# Side-chain swaps in a nanobody against a bacterial DUF86 protein

The nanobody covered a surface of helices and an adjoining loop on its target, a bacterial DUF86 domain-containing protein. This surface was rich in acidic side chains, interspersed with hydrophobic residues and exposed backbone. No experiments were involved, and all structures and binding effects were computational predictions.

Target sequence: MDAAVIRRKLGHIIASLDGLRPIADLSLVEYRAHFYERKAAERILQEAIEAALDINAHLIAEDGGEIPEDYYGGFVRIGQMGIVGVGLADSLAPSAGLRNRLVHEYEALDDAKVLRAIRTALEVYPRYVQAIEAHLTKAGL

Starting nanobody (VHH) sequence: QLQLVESGGGLVQAGGSMRLSCAASRNIARDIVGWHRQAPGKQRELVAKIFDESTGYADSVKGRFTISRDNTKNTVYLQMNSLKVEDTAVYYCAAASYRGDRAYWGQGTQVTVSS

Here is the predicted structure of the unmutated complex.
């Protein structure tokens, strides 16, 4: 396992969360009124989730268990491995479905749901970053 | 849709080497890819997994098998050295989709190790 690769991806998550913070402060009315900020937020949120999915895939690839069926199952697996708390893993697992909707932004995004997801991400992803870093440190990495 | 096609299997003497290939119909750089095997009458078991540079192996093959990939060819390889009769099986390539909706499996390639 190359801890430097994982830490670089943790840095990308942190940068993404910093970029989302001003957007999370908008009311729904303000959020809906600003097209470019909405599109930036959607992309930033997607990139944060994808970095976490990549970190999970690195950890799962080195685990002895089977390939998970999907990336939702990947978050569940990280909880089962004890790398993050099971409750945190359960809070993170819906990110897989959210990422799929953000990539397929054909037109069906609900702005209120996206804004809530941004706020949720700002609550749960810092804890994810801390848990992954603690795991690497504990393993001497 | 993802199609996976294994190749490179065949007959080899114990102690020998063999390289399997798994060709994907699309880019798989963001997928977890694994080799599994199934001997007659046994359950299918994981052999090796890869994502980016991260790899994992079943205990029974550690030190003898190496998984690798070439993203320019959308291909994952399994280098099998110091082959044993108990490595005889059908070897399957599998990938967990980046989009997260299912795992995809190839048809398999037969590896037979003779003593």
């Amino acid at each position: 396992m190359d801890a430097a690769v994982i830490r670089r991806k943790l840095g990308h998550i942190i940068a993404s969360l910093d970029g989302l913070r001003p957007i999370a402060d908008l009311s729904l009315v303000e959020y809906r009124a600003h097209f470019y900020e909405r599109k930036a937020a959607e992309r930033i949120l997607q990139e944060a989730i994808e970095a976490a999915l990549d970190i999970n895939a690195h950890l799962i690839a080195e685990d002895g268990g089977e390939i998970p069926e999907d990336y939702y199952g990947g978050f569940v697996r990280i909880g089962q491995m004890g790398i993050v708390g099971v409750g945190l893993a359960d809070s993170l697992a819906p990110s897989a479905g959210l990422r799929n909707r953000l990539v397929h932004e054909y037109e069906a995004l609900d702005d209120a749901k996206v804004l809530r997801a941004i706020r949720t991400a700002l609550e749960v992803y810092p804890r994810y970053v801390q848990a992954i870093e603690a795991h690497l440190t504990k393993a001497g990495l | 849709q993802l199609q996976l096609v294994e190749s490179g299997g065949g007959l080899v003497q114990a102690g020998g080497s063999m390289r399997l290939s798994c060709a994907a119909s699309r880019n798989i750089a963001r997928d977890i890819v694994g080799w599994h095997r199934q001997a007659p009458g046994k359950q299918r078991e994981l052999v090796a997994k890869i994502f980016d540079e991260s790899t994992g192996y079943a205990d029974s093959v550690k030190g003898r098998f190496t998984i690798s990939r070439d993203n320019t060819k959308n291909t994952v390889y399994l280098q099998m050295n110091s082959l044993k009769v108990e490595d005889t099986a059908v070897y399957y390539c599998a990938a967990a989709s980046y989009r997260g909706d299912r795992a995809y499996w190839g048809q398999g390639t037969q590896v037979t190790v003779s003593s």

Residues were numbered sequentially along each chain, not by an antibody scheme. Each variant was made from the running best, initially the starting design, and compared with it.

## F51H/R99T

Binder F51, in CDR2, rested against target D54, A57 and H58, while binder R99, in CDR3, made a backbone hydrogen bond to target N100. With both swapped, predicted affinity fell sharply, and the pair was discarded.

The variant could not be placed reliably on the target. A smaller, more polar histidine may have covered the helix less well than phenylalanine, but the effects of the two swaps could not be separated.

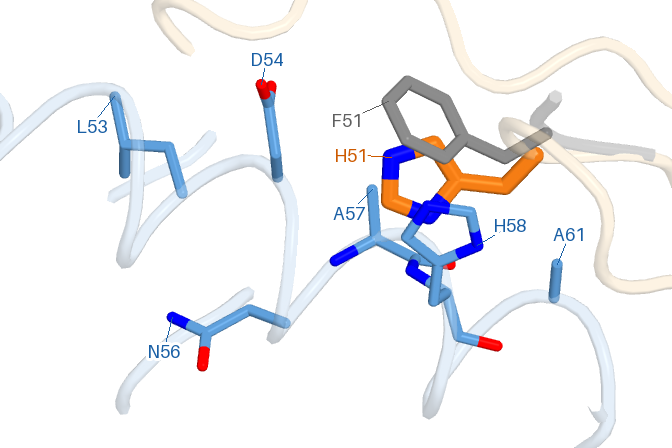
F51H is overlaid on the earlier pose, with the old side chain in gray, the new one in orange, and target residues including D54, A57 and H58 in blue. Each close-up shows one of several predicted models, with close polar atoms joined by dashes; the discussion ignores those that don't recur across predictions.

## S54R

Binder S54, in CDR2, sat against target H58 and E62 and hydrogen-bonded to both. The prediction flagged S54R for a large affinity loss, so serine stayed.

No dependable pose emerged. Although a positive charge might seem suited to E62, arginine was probably too long for a site where a short hydroxyl side chain reached both partners.

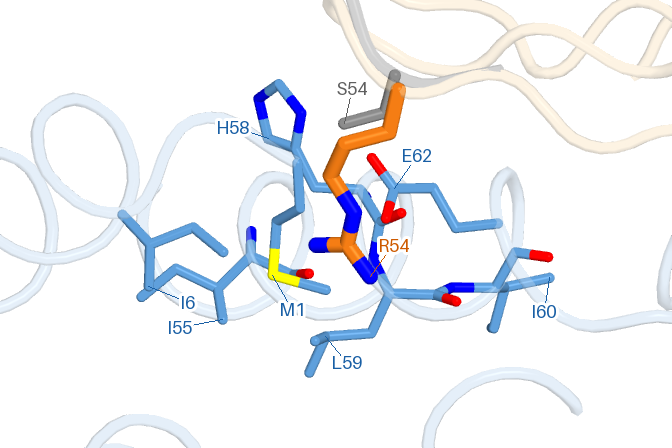
S54R is overlaid on the earlier pose near target M1, H58, L59 and E62.

## S54T

The same serine, with its bonds to target H58 and E62, was replaced by threonine. The S54T variant was predicted to bind less tightly than the running best and was dropped.

Threonine touched H58, A61 and E62 but hydrogen-bonded only to H58, and binder E53 lost contact with target D2. The added methyl group may have turned the hydroxyl away from E62.

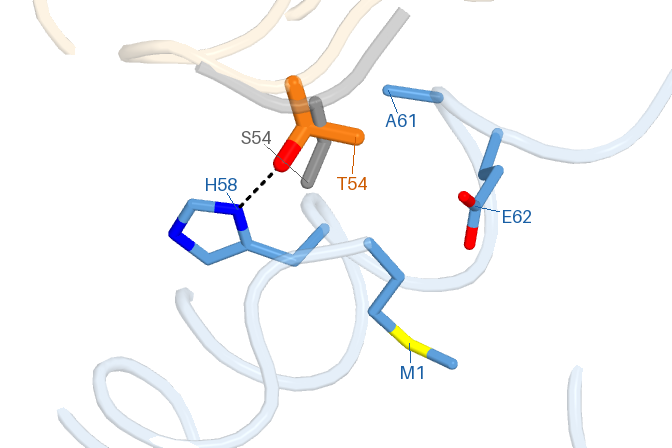
S54T is shown with target M1, H58, A61 and E62.

## G34L

Binder G34, in CDR1, only grazed target I67. With leucine there, computed affinity dropped steeply, and glycine was retained.

The model gave no trustworthy placement for this variant. Leucine might have been expected to suit the hydrophobic I67, but there was probably no room for it, either at the interface or within the nanobody.

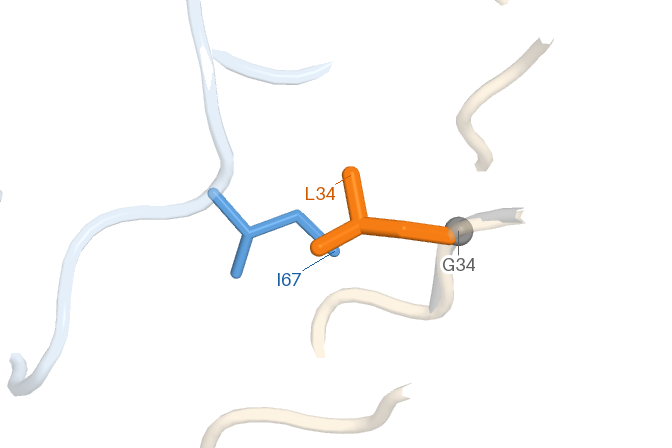
G34L is overlaid on the earlier pose beside target I67.

## S97I

Binder S97, in CDR3, made marginal contact with target Y71. S97I registered as roughly neutral for predicted affinity and was not adopted.

Residue 97 now made a backbone hydrogen bond to Y71, while binder I32 lost its packing against target P68. These changes may have offset each other, and the larger side chain found no evident packing of its own.

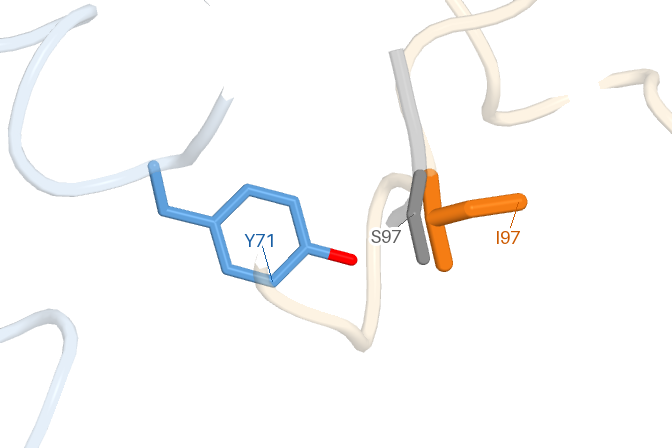
S97I is shown with target Y71.

## S97A/G100M

Both binder residues lay at the margin of the interface, S97 brushing target Y71 and G100 brushing D70 and Y71. The double variant was expected to bind more weakly than the running best and was set aside.

Alanine still only brushed Y71, and methionine found no stable partner. Binder I32 lost contact with target P68, and binder R99 lost its backbone bond to target N100. Replacing glycine may have restricted the shape of CDR3, although neither swap was tested alone.

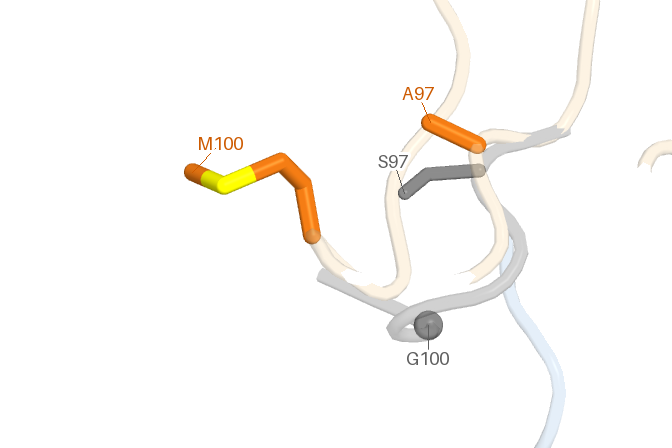
S97A/G100M is shown with the old binder overlaid on the new pose and no target residue near enough to draw.

## I32L

Binder I32, in CDR1, lay against target A57, I60 and P68. Predicted affinity rose with I32L, and this variant became the running best.

Leucine contacted target I60, A61, I67 and P68. In the binder framework, R44 gained a salt bridge to target E66 and L46 settled against target G64. Because the two side chains are isomers, the gain probably came from shape, with leucine's more distant branch point fitting the hydrophobic patch between helix and loop.

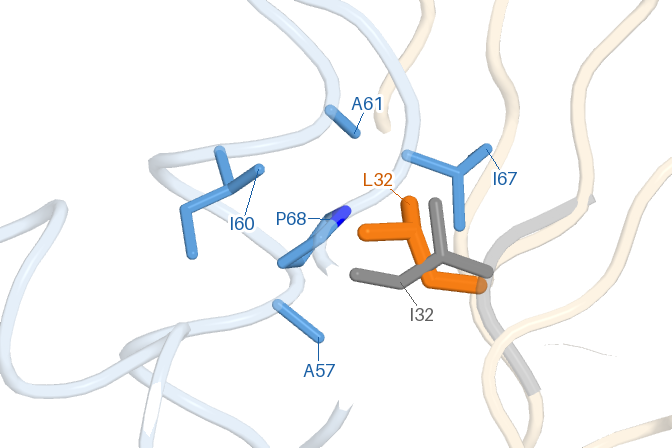
I32L is shown with target A57, I60, A61, I67 and P68.

## R102Y

Binder R102, in CDR3, lightly touched target E69 and D70. R102Y drew a flag for a large loss of predicted affinity and was rejected.

No reliable complex was obtained, and the faint original contacts did not explain so large an effect. One possibility was that a rigid aromatic ring fitted poorly beside the acidic loop.

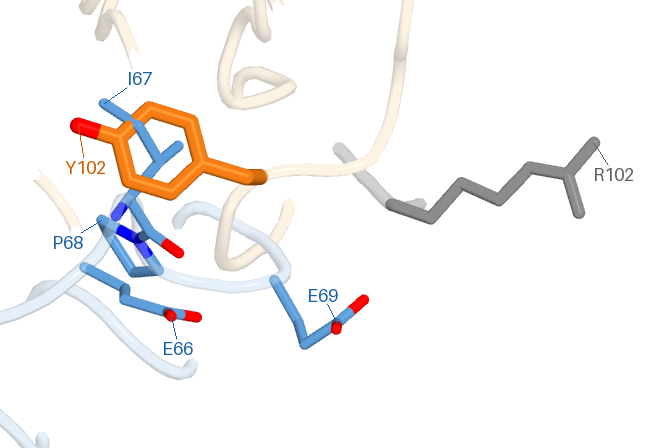
R102Y is overlaid on the earlier pose near target E66, I67, P68 and E69.

## D101S

Binder D101 also skimmed target E69 and D70. The D101S variant was predicted to hold the target less firmly than the running best, so aspartate remained.

Serine kept only a faint contact with D70, and the salt bridge from binder R44 to target E66 disappeared. Removing a negative charge near two acidic residues might have been expected to help. The aspartate may instead have supported the conformation of CDR3, though the contacts did not establish this.

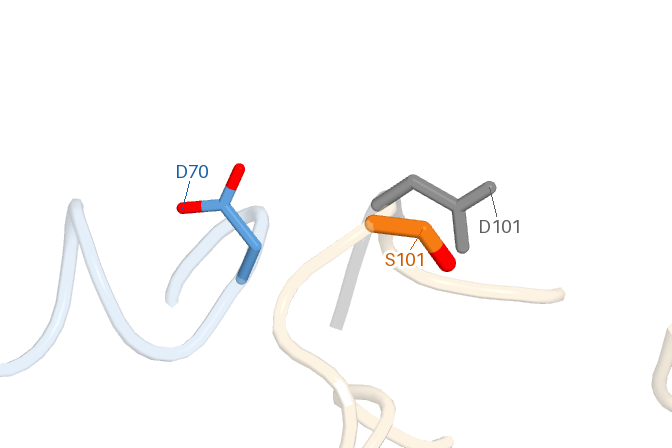
D101S is shown with target D70.

## R102G

This swap removed the side chain of binder R102, which lay at the fringe of target E69 and D70. Computed affinity stayed about level, and the running best was unchanged.

Glycine grazed E69, while packing was lost between binder L46 and target G64 and between binder Y98 and target R99. The positive charge at 102 thus appeared dispensable, suggesting that R102Y had suffered from the added ring more than from the missing arginine.

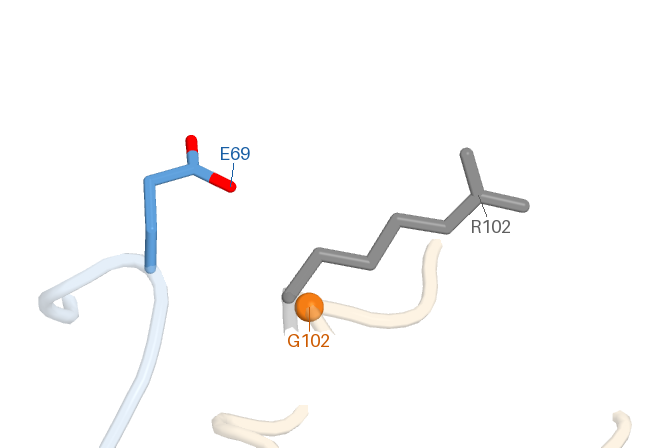
R102G is shown with target E69.

## R30W

Binder R30, in CDR1, formed a salt bridge with target D54 and a backbone hydrogen bond to target Y71. The model flagged R30W for a severe affinity loss, and arginine was kept.

Tryptophan scarcely reached either residue. Binder Y98 gained a backbone bond to Y71, but binder R44 lost its salt bridge to target E66. A neutral ring could not replace the charge pairing with D54, which probably anchored this side of the interface.

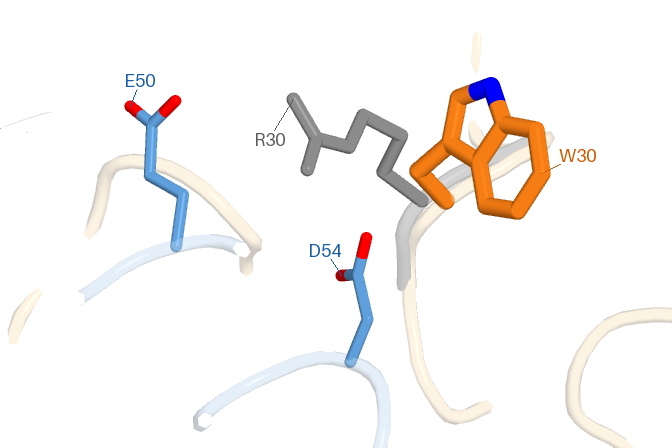
R30W is shown with target E50 and D54.

## K49R/R99E

Binder K49, in CDR2, hydrogen-bonded to the backbone of target I60, D63 and G65 and lay against A61 and I67. It also formed a salt bridge with D63 and sat near the like charge of target R77. Binder R99 made a backbone bond to target N100. The K49R/R99E variant was predicted to bind more tightly than the running best, and both swaps were carried forward.

Binder R49 bonded to the backbone of target I60, A61, E62 and G65, packed against A61, D63, G65 and I67, and was no longer close to R77. Binder E99 formed a salt bridge with target R99. The framework contacts from R44 to target E66 and from L46 to target G64 were lost. Arginine's several hydrogen-bond donors plausibly suited the carbonyls at the helix end, and glutamate supplied a complementary charge, but neither swap could be credited alone.

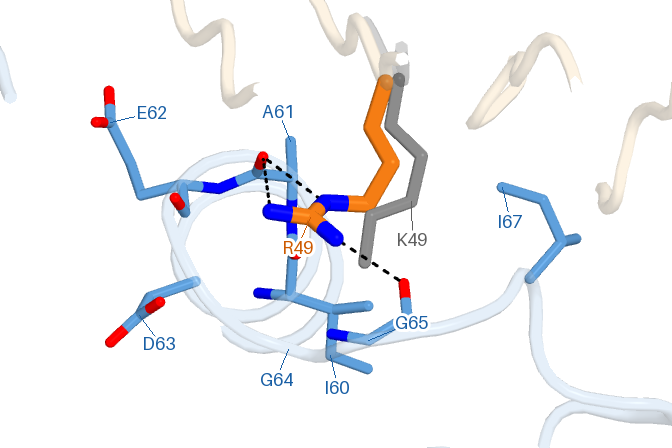
K49R is shown with target I60 through G65 and I67.

## A96L

Binder A96, in CDR3, made only glancing contact with target I67, P68 and Y71. Modelled affinity went up with A96L, which joined the running best.

Leucine packed against target P68, D70 and Y71 and made a backbone hydrogen bond to Y71. Binder Y98 gained a hydrogen bond to target E50, while binder L32 gave up its contact with P68. The larger hydrophobic side chain probably filled space that alanine had left open against the loop.

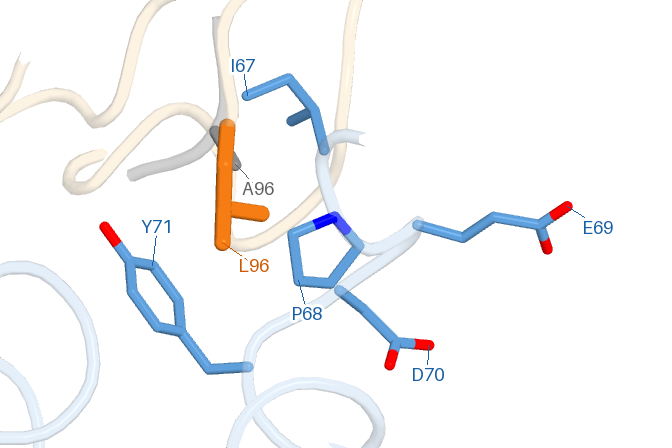
A96L is shown with target I67 through Y71.

## D52Y

Binder D52, in CDR2, leaned on target H58. The prediction indicated little change in affinity for D52Y, and the swap was not taken up.

Tyrosine contacted the same histidine, and binder L96 lost its backbone bond to target Y71. With two such different side chains performing alike, position 52 appeared fairly permissive.

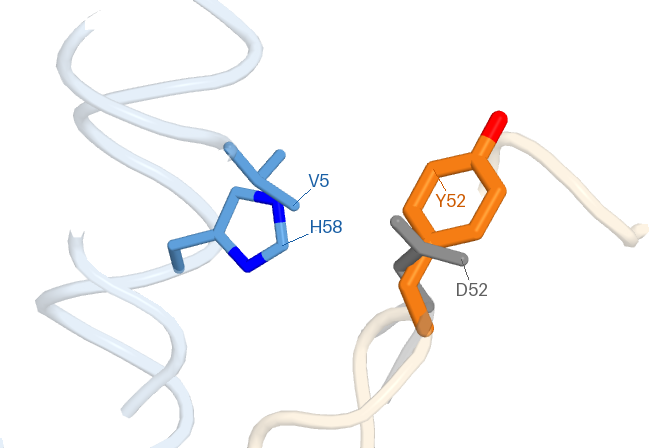
D52Y is shown with target V5 and H58.

## L96R

Binder L96 covered target P68, D70 and Y71, with a backbone bond to Y71. The L96R variant was expected to bind less strongly than the running best, so leucine stayed.

Arginine lay along E69, D70 and Y71 and hydrogen-bonded to Y71, but it left P68 and formed no salt bridge. Binder D101 gained contact with target D70, while binder H36 lost its packing against target E66. Despite the acidic neighbors, this site seemed to favor nonpolar contact with the proline and tyrosine rings.

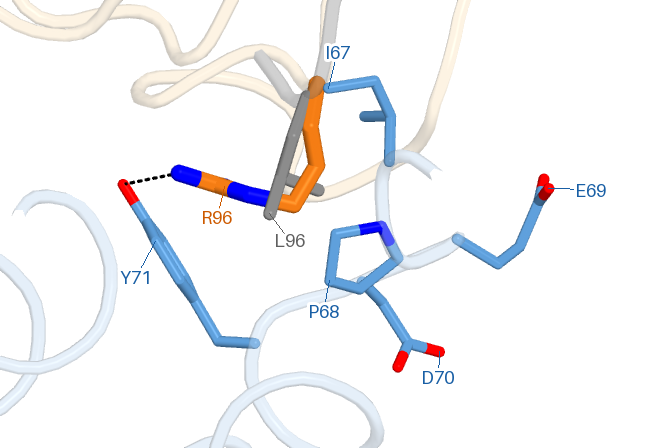
L96R is shown with target I67 through Y71.

## G56H

Binder G56, in CDR2, shared a backbone-to-backbone hydrogen bond with target A61. Predicted affinity was far lower with G56H, and the variant was discarded.

Histidine bonded instead to the backbone of E62 and touched E62, D63 and G64. Binder L46 shifted from target G65 to G64, and binder R49 gained a bond to the D63 backbone but came near target R77. Binder L32 and H36 lost their packing against target I67 and E66, respectively. The added bulk probably prevented the close approach of the two backbones and displaced neighboring contacts.

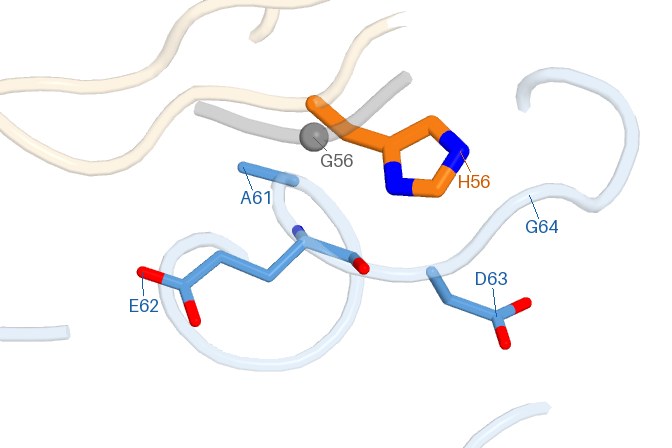
G56H is shown with target A61, E62, D63 and G64.

## R49W

Binder R49 hydrogen-bonded to the backbone of target I60, A61, E62 and G65. R49W was flagged for a loss of computed affinity and was not retained.

Tryptophan kept only the backbone bond to A61 and rested on A61 and E62. Binder R44 and L46 picked up contacts with target E66 and G64, and binder D52 formed a salt bridge with target K9. However, binder R30 lost its salt bridge to target D54, and binder L32 and L46 parted from target I60 and E66. With a single side-chain donor, tryptophan probably could not reproduce arginine's network.

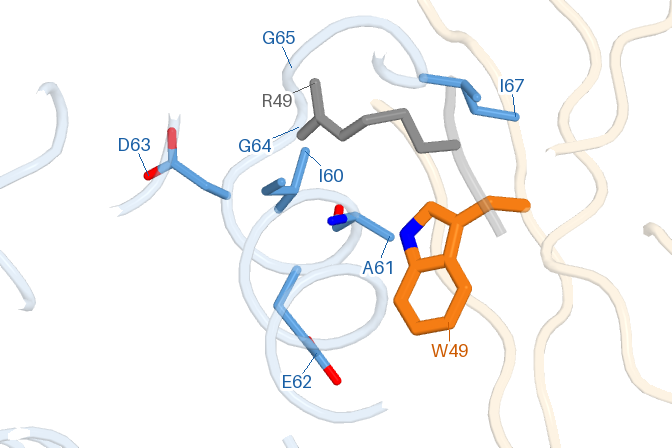
R49W is shown with target I60 through G65 and I67.

## S54N/Y98D

Binder S54 hydrogen-bonded to target H58 and E62. Binder Y98 packed against target E50, Y71 and R99, with a hydrogen bond to E50 and backbone bonds to the other two. The S54N/Y98D variant was predicted to bind more weakly than the running best and was dropped.

Asparagine touched target M1 and bonded to the H58 backbone, but no longer engaged E62. Aspartate retained only the packing and backbone bond with Y71, and binder L96 lost its own bond to that residue. Either swap could have contributed, since one disturbed a compact polar contact and the other replaced a ring with a negative charge near E50.

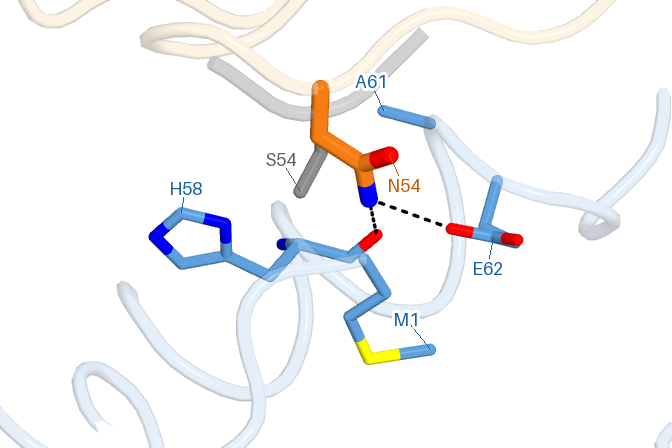
S54N is shown with target M1, H58, A61 and E62.

## Final design

The best design overall was I32L/K49R/A96L/R99E. It ranked far above the starting design in predicted binding, and its interface was modelled with confidence.

Final sequence: QLQLVESGGGLVQAGGSMRLSCAASRNIARDLVGWHRQAPGKQRELVARIFDESTGYADSVKGRFTISRDNTKNTVYLQMNSLKVEDTAVYYCAALSYEGDRAYWGQGTQVTVSS

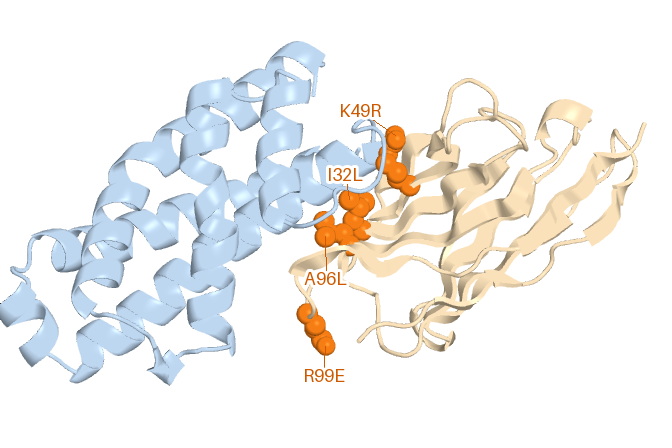
The whole final complex is shown with the target in pale blue, the binder in pale orange, and the side chains that differ from the start as orange spheres.

## What the target favored in a binder

The predictions favored precise polar contacts along the target helix. These came from arginine at binder position 30 paired with target D54, a small serine at 54 bridging target H58 and E62, and arginine at 49 bonding to the backbone where the helix ended. Glutamate at binder position 99, near target R99, was favored in combination with R49, but its separate value remained unknown.

Nonpolar contact was best supplied by leucine at binder position 32, against target I60, A61 and I67, and by leucine at 96, against target P68 and Y71. The aromatic binder residues F51 and Y98 also carried the modelled interface, although each was swapped only as part of a pair.

The predictions disfavored bulk at binder positions 34, 54 and 56, tryptophan in place of arginine at 30 or 49, and arginine at 96. Positions 52 and 97 tolerated larger side chains without benefit. Even lightly contacting CDR3 residues called for care, as D101S and R102Y both lowered predicted affinity. On this acidic surface, shape and hydrogen-bond geometry appeared to matter more than added positive charge.